Client: Which surface does this minibinder cover on its target, the putative pterin-4-alpha-carbinolamine dehydratase of Vibrio cholerae serotype O1?

The target sequence is MLDELRCEACSAGAIGLTSEEQQQLLSELDGWALIHRDGIAQLEKRYRFKNFKQAWAFSNQIAELAEQEFHNPAILLEWGNVTVTWWSHSIKGLHKNDFICAAKCDALT

The starting binder, 91 residues long, is MTLLEAGARLAASRADELRALAFGGGPLRVTVRADLPAPDPSRRRSITVELERDDDTVTLTITVEARDADPLSITVRMPASRLDDFLDAFR

Here is the predicted structure of the unmutated complex.
């Protein structure tokens, strides 16, 4: 299970995932989209909540997860929605860590 | 105190400045920065809060930086009408 794994160090020289590897890992997630923003592959999901208080709480849980794994997402907090985007800045693309952290986000809900 | 709460409190400490810019037709962007205390200098972090206005939407970006890590960025996007309630929650 992806959510049981730990993120590993990802330096600028780390090798990114092939498209086939990305699709295989994506198939293990639910509701995540593989997008491209400015030519960079990213993994993104929008979570919907009843109110801002719940969205705020979830955003804090994501920030704590990022601290624990030493891997940082982009978090967009709106009134009732949280959009989480994972990618690896050092390689400007997707690494297995991004999929691990996406699975861990789902485990928080 | 969470990082999101720390950023929100930093924004609230400049509430008059932020309200004037968001509602008064001033500059579209305000930046506030503070250092987080740490017992170990290698673990020192800084928080930057940036407010941007685009029409009726206000975007508050909280960025936490550390020496040897990619920054953590939390963006709070809200209708301008919600800004006062947001800032008042952290006063």
């Amino acid at each position: 299970m992806l959510d049981e794994l730990r993120c590993e160090a990802c330096s600028a020289g780390a090798i990114g995932l092939t498209s086939e590897e990305q699709q295989q890992l994506l198939s293990e997630l639910d509701g995540w989209a593989l997008i491209h923003r400015d030519g960079i592959a990213q993994l993104e999901k929008r979570y919907r909540f009843k109110n801002f208080k719940q969205a705020w709480a979830f955003s804090n849980q994501i920030a704590e997860l990022a601290e624990q794994e030493f891997h940082n997402p982009a978090i967009l907090l709106e009134w009732g929605n949280v959009t989480v985007t994972w990618w690896s800045h050092s390689i400007k693309g997707l690494h297995k860590n991004d999929f691990i952290c996406a699975a861990k986000c789902d485990a928080l809900t | 105190m969470t990082l999101l709460e720390a950023g929100a409190r930093l924004a609230a400490s400049r509430a008059d400045e932020l309200r004037a810019l968001a509602f008064g037709g001033g500059p579209l962007r305000v930046t506030v920065r503070a250092d987080l205390p740490a017992p170990d200098p290698s673990r020192r972090r800084s928080i930057t809060v940036e407010l941007e206005r685009d029409d009726d939407t206000v975007t508050l970006t909280i960025t936490v930086e550390a020496r040897d890590a990619d920054p953590l960025s939390i963006t709070v996007r809200m209708p301008a009408s919600r800004l006062d309630d947001f800032l008042d929650a952290f006063r």

Consultant: It covers an exposed strand, the neighboring helix and nearby loops. Binder residues 73 to 77 pair with the backbone of target I75 and L77, while side chains reach target F52, W56, E67 and W79. All structures here are modelled, and effects on binding are predicted by evaluating those models, with nothing measured. Each design alters the template, meaning the best binder so far.

Client: The first design combines L to N at position 3, E to L at position 5 and V to L at position 76. On the target, L3 touches E67, E5 touches W56, and V76 touches F52 and L77. What happens?

Consultant: The predicted effect is negative. Binder N3 and L5 only graze the target, while position 76 keeps both partners. Looser packing near the binder's N-terminus may be responsible, but the substitutions cannot be separated.

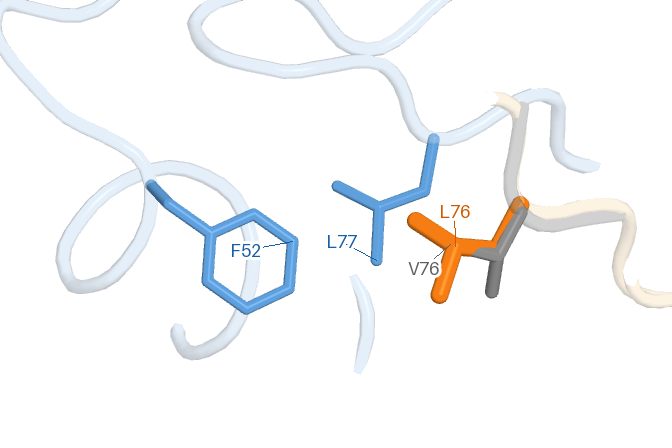
V to L at position 76 beside target F52 and L77, with the old side chain gray, the new one orange and target residues blue. Only one of the repeated predictions is pictured each time, with dashes for its possible hydrogen bonds; the text follows the consensus of the predictions, so the two can differ.

Client: What about L to R at position 72? The leucine rests against target N72 and P73.

Consultant: This is expected to reduce affinity. The arginine forms a salt bridge with target E67, but binder R45 loses its own, and binder D70 loses contact with target N72 and H89. The new charge pair seems to cost more than it supplies.

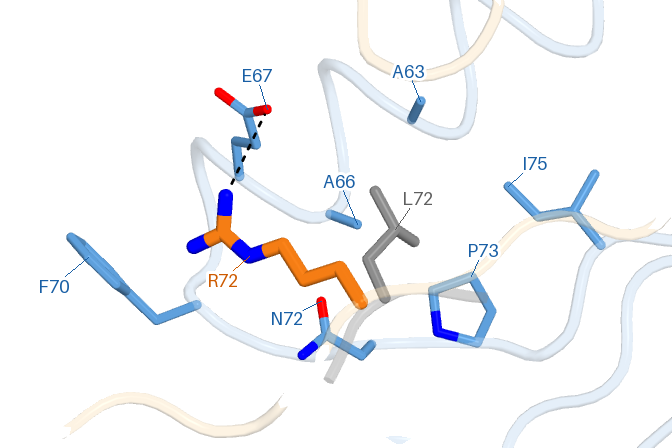
L to R at position 72, with target E67, N72 and P73.

Client: And V to I at position 76 alone, where valine meets target F52 and L77?

Consultant: That is predicted to be beneficial, and it becomes the template. Isoleucine keeps both partners, and binder I74 now reaches target L77 too. It probably fills the hydrophobic space better while retaining the beta-branching that suits a strand.

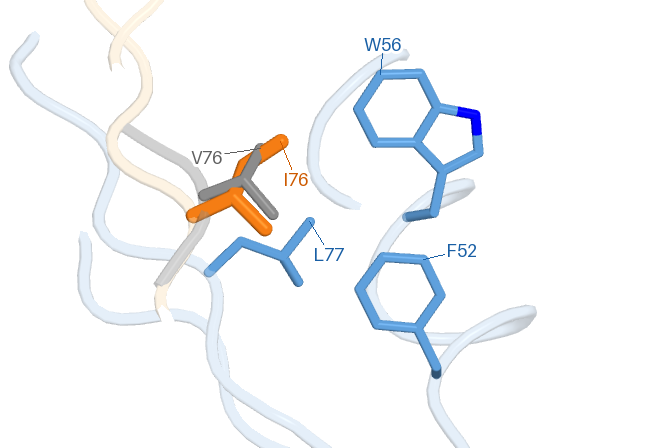
V to I at position 76, with target F52, W56 and L77.

Client: From there, with isoleucine against target F52 and L77, how does I to M at position 76 fare?

Consultant: It is predicted to be deleterious. Methionine keeps target L77 but trades F52 for W56. A flexible, unbranched chain may fit this spot less snugly.

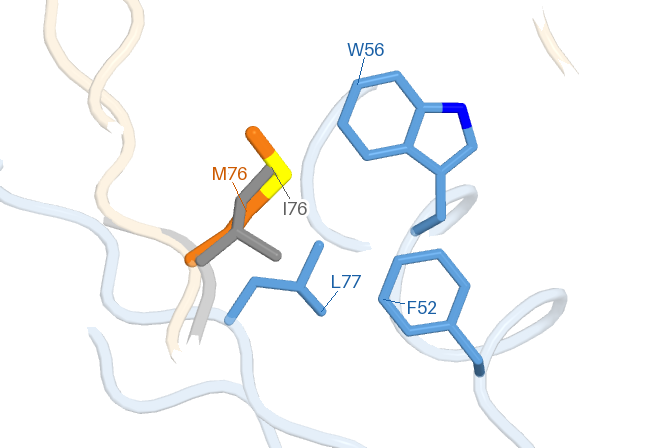
I to M at position 76, near target F52, W56 and L77.

Client: Next is L to V at position 72. In this template, the leucine touches target A63 and N72.

Consultant: Affinity is expected to fall. Valine retains only target A63, while binder D70 loses its hydrogen bond to target N72 and binder R45 its salt bridge. Valine is probably too short to reach the target loop.

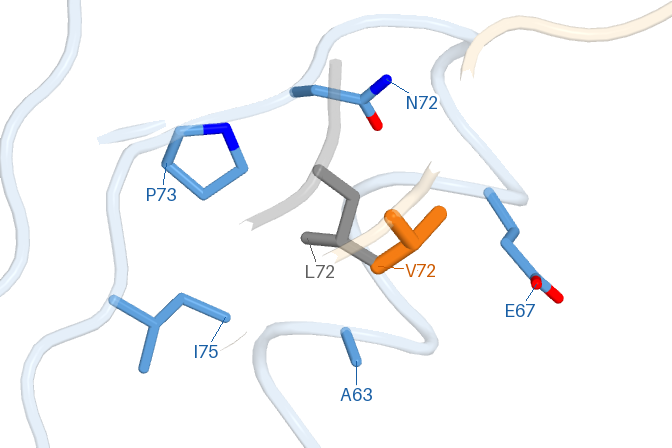
L to V at position 72, with target A63, N72 and P73.

Client: What of R to H at position 45, where arginine forms a salt bridge with target E67?

Consultant: It is predicted to be neutral, so the template stands. Histidine makes no lasting contact, but binder R43 takes over the bridge, which may compensate.

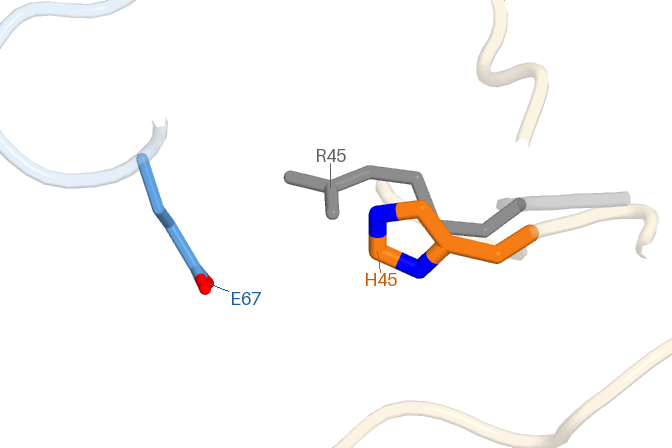
R to H at position 45, with target E67.

Client: How about F to L at position 86, a helix residue lying against target F52?

Consultant: This is expected to enhance affinity and is carried forward. Leucine still meets target F52, while binder D85 gains contact with target W79, and binder E5 with target N60. The smaller side chain may let the helix settle more comfortably.

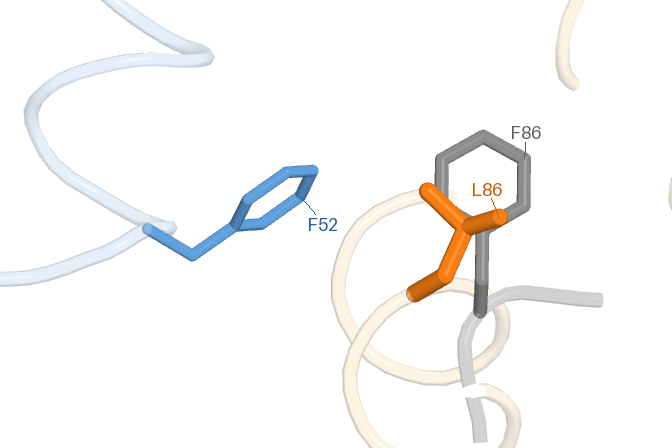
F to L at position 86, beside target F52.

Client: And T to E at position 48? The threonine has no stable contact with the target.

Consultant: The predicted effect is negative. Glutamate makes none either, and although binder E5 leaves target N60, the contacts offer no clear explanation.

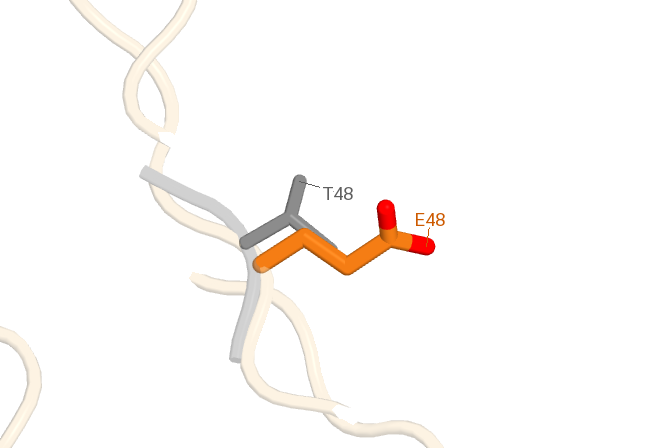
T to E at position 48, with no target residue close enough to draw.

Client: What does I to M at position 76 do now that the template has L86? Isoleucine still touches target F52 and L77.

Consultant: Here it is predicted to be neutral, and isoleucine stays. Methionine touches only target L77, and binder R77 loses a backbone hydrogen bond. The cost of methionine apparently depends on its surroundings, though it helps in neither template.

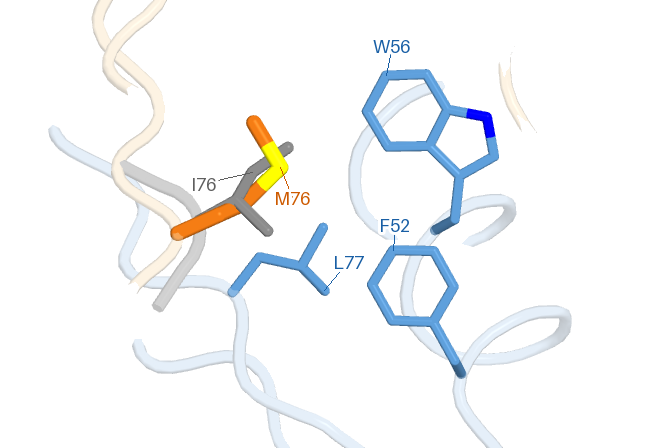
I to M at position 76, alongside target F52, W56 and L77.

Client: Consider L to W at position 4, E to Q at position 5 and S to L at position 73. On the target, L4 touches S59, N60 and A63, E5 touches N60, and S73 pairs with the backbone of I75.

Consultant: Together they are expected to reduce affinity. Yet tryptophan adds target W56 and L77, glutamine keeps N60, and leucine adds P73 and A74. Binder I74 loses target L77, so crowding is possible, but no single substitution can be blamed.

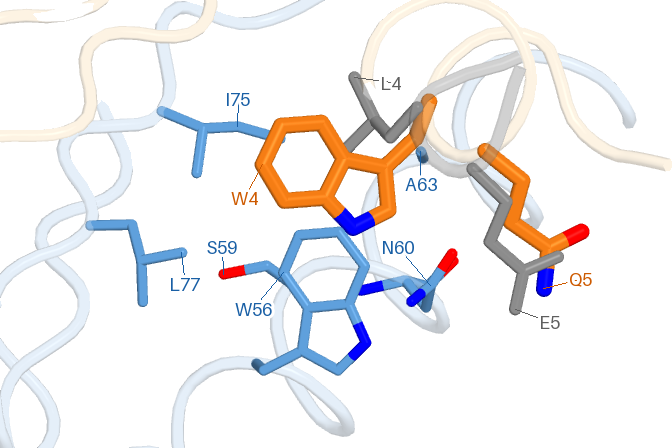
L to W at position 4 and E to Q at position 5, with target W56, N60 and L77.

Client: What about R to N at position 45, again replacing the arginine paired with target E67?

Consultant: This one is predicted to be deleterious. Asparagine has no steady partner, and binder R43 picks up the bridge. That also happens with histidine, so the contacts don't explain the difference.

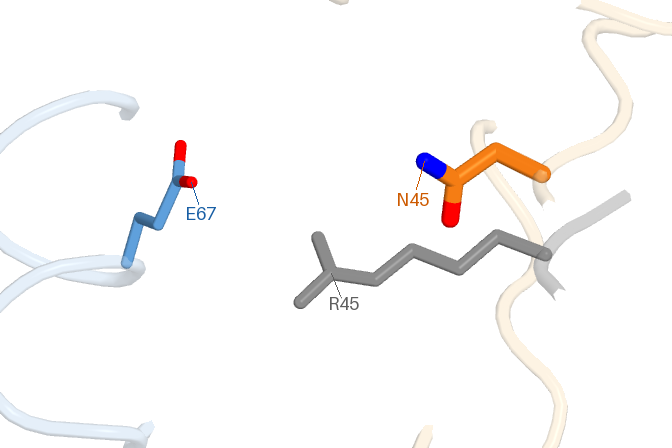
R to N at position 45, with target E67.

Client: And R to M at position 82, where arginine lies against target W79?

Consultant: The predicted effect is negative. Methionine keeps target W79 and adds F52, but the binder's N-terminal contacts shift. Arginine's charge may suit the tryptophan ring better than a purely hydrophobic chain does.

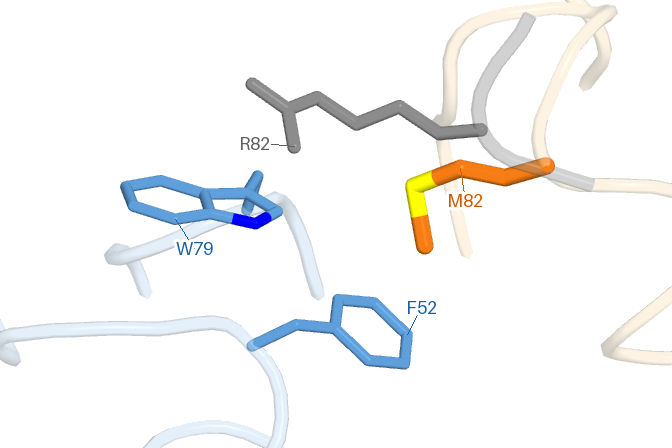
R to M at position 82, with target F52 and W79.

Client: Another design has R to L at position 45, L to I at position 72 and S to V at position 73. On the target, R45 bridges to E67, L72 touches N72 and P73, and S73 pairs with I75.

Consultant: The combination is expected to reduce affinity. The salt bridge disappears, isoleucine trades target P73 for A63, and valine preserves the backbone pairing. Either of the first two changes could plausibly account for it.

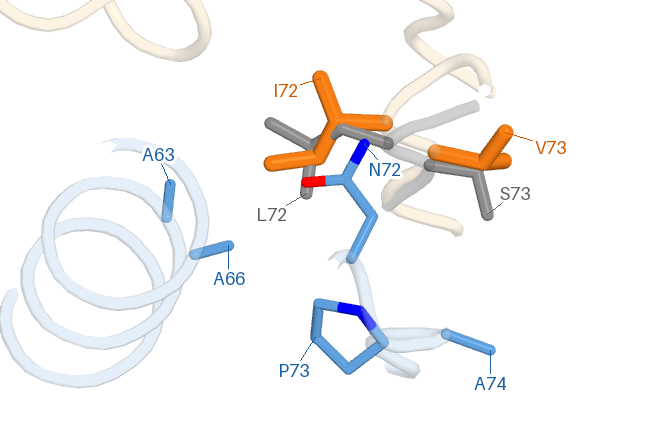
L to I at position 72 and S to V at position 73, with target A63, N72, P73 and A74.

Client: What about T to K at position 2, L to W at position 72 and A to M at position 89? On the target, T2 hydrogen-bonds to N60 and touches E64, L72 meets N72 and P73, and A89 just brushes F52 and W56.

Consultant: The set is predicted to be neutral and is not kept. Lysine loses steady contact, tryptophan touches target A63 and N72 and hydrogen-bonds to E67, and methionine settles against target F52 and W56. Gains and losses may cancel.

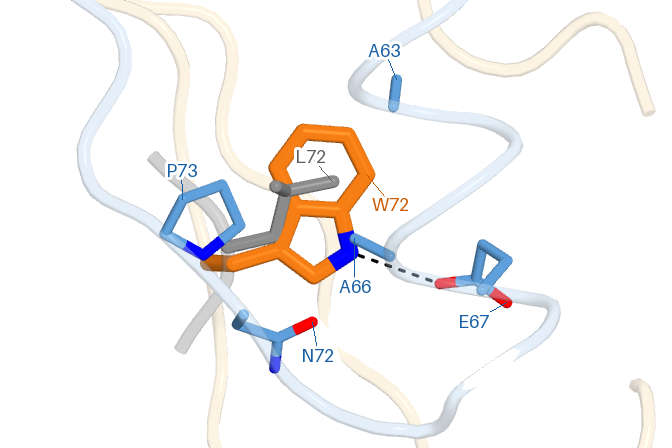
L to W at position 72, with target A63, E67 and N72.

Client: Now take A to P at position 15, S to V at position 73 and T to V at position 75. A15 has no steady target contact, S73 pairs with target I75, and T75 pairs with target I75 and L77 while touching L76.

Consultant: The predicted effect is positive, and all three enter the template. The valines preserve those contacts, and proline makes none. Binder M1 and L3 gain backbone hydrogen bonds to target W56 and N60 respectively, as binder T2 loses its hydrogen bond. Valine may favor the paired strand, and proline may reposition the N-terminus, but their shares are unclear.

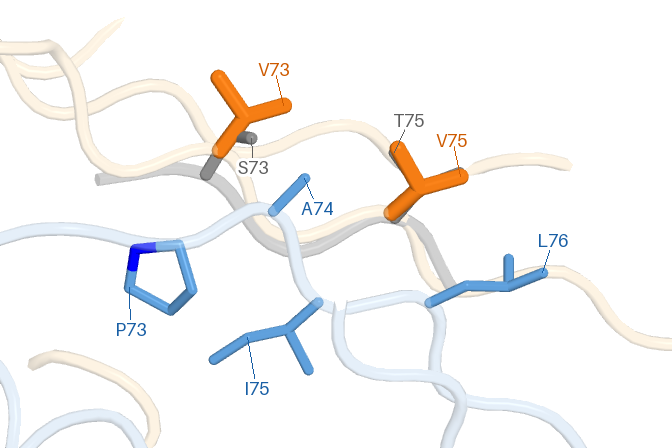
T to V at position 75 and S to V at position 73, with target A74, I75 and L76.

Client: And the reversal, V to S at position 73, where valine pairs with target I75?

Consultant: It is predicted to be neutral, so valine stays. Serine keeps the pairing and touches target A74. This suggests the previous gain owes more to position 15, position 75 or both.

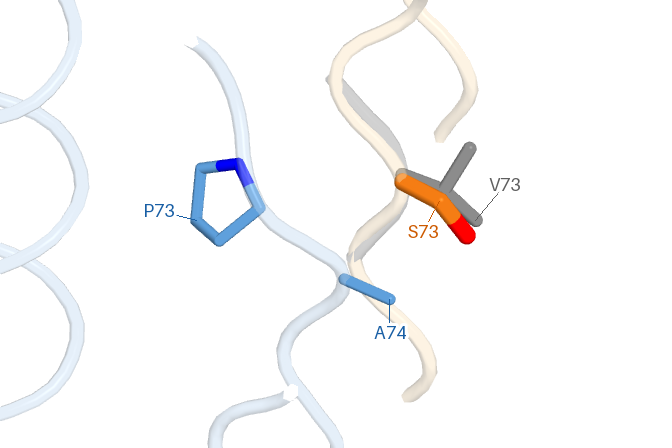
V to S at position 73, with target P73 and A74.

Client: Which design is best overall?

Consultant: The one with A to P at position 15, S to V at position 73, T to V at position 75, V to I at position 76 and F to L at position 86. It is predicted to be far better than the start, with a confidently modelled interface.

Its sequence is MTLLEAGARLAASRPDELRALAFGGGPLRVTVRADLPAPDPSRRRSITVELERDDDTVTLTITVEARDADPLVIVIRMPASRLDDLLDAFR

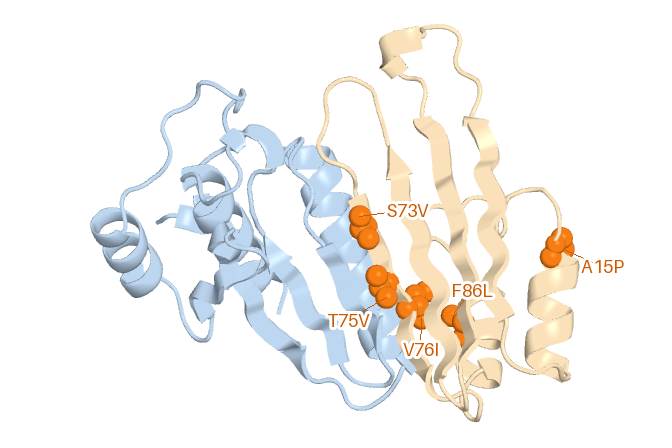
The whole final complex, with the target pale blue, the binder pale orange and side chains that differ from the start as orange spheres.

Client: So what does this target want from a binder?

Consultant: The predictions favor a strand at binder positions 73 to 77 paired with target I75 and L77. Position 73 accepts serine or valine, while beta-branched hydrophobic residues appear to suit 75 and especially 76, where isoleucine meets target F52 and L77. Leucine is favored at binder 86 against target F52, and at binder 72 against target N72 and P73. Around this core, the best model keeps binder arginines at 45, 77 and 82, facing target E67, E78 and W79 respectively, although histidine is tolerated at 45.

The predictions argue against valine or arginine at binder 72, methionine at 76 or 82, asparagine at 45 and glutamate at 48. They favor modest adjustments of hydrophobic shape over bulk that merely adds contacts.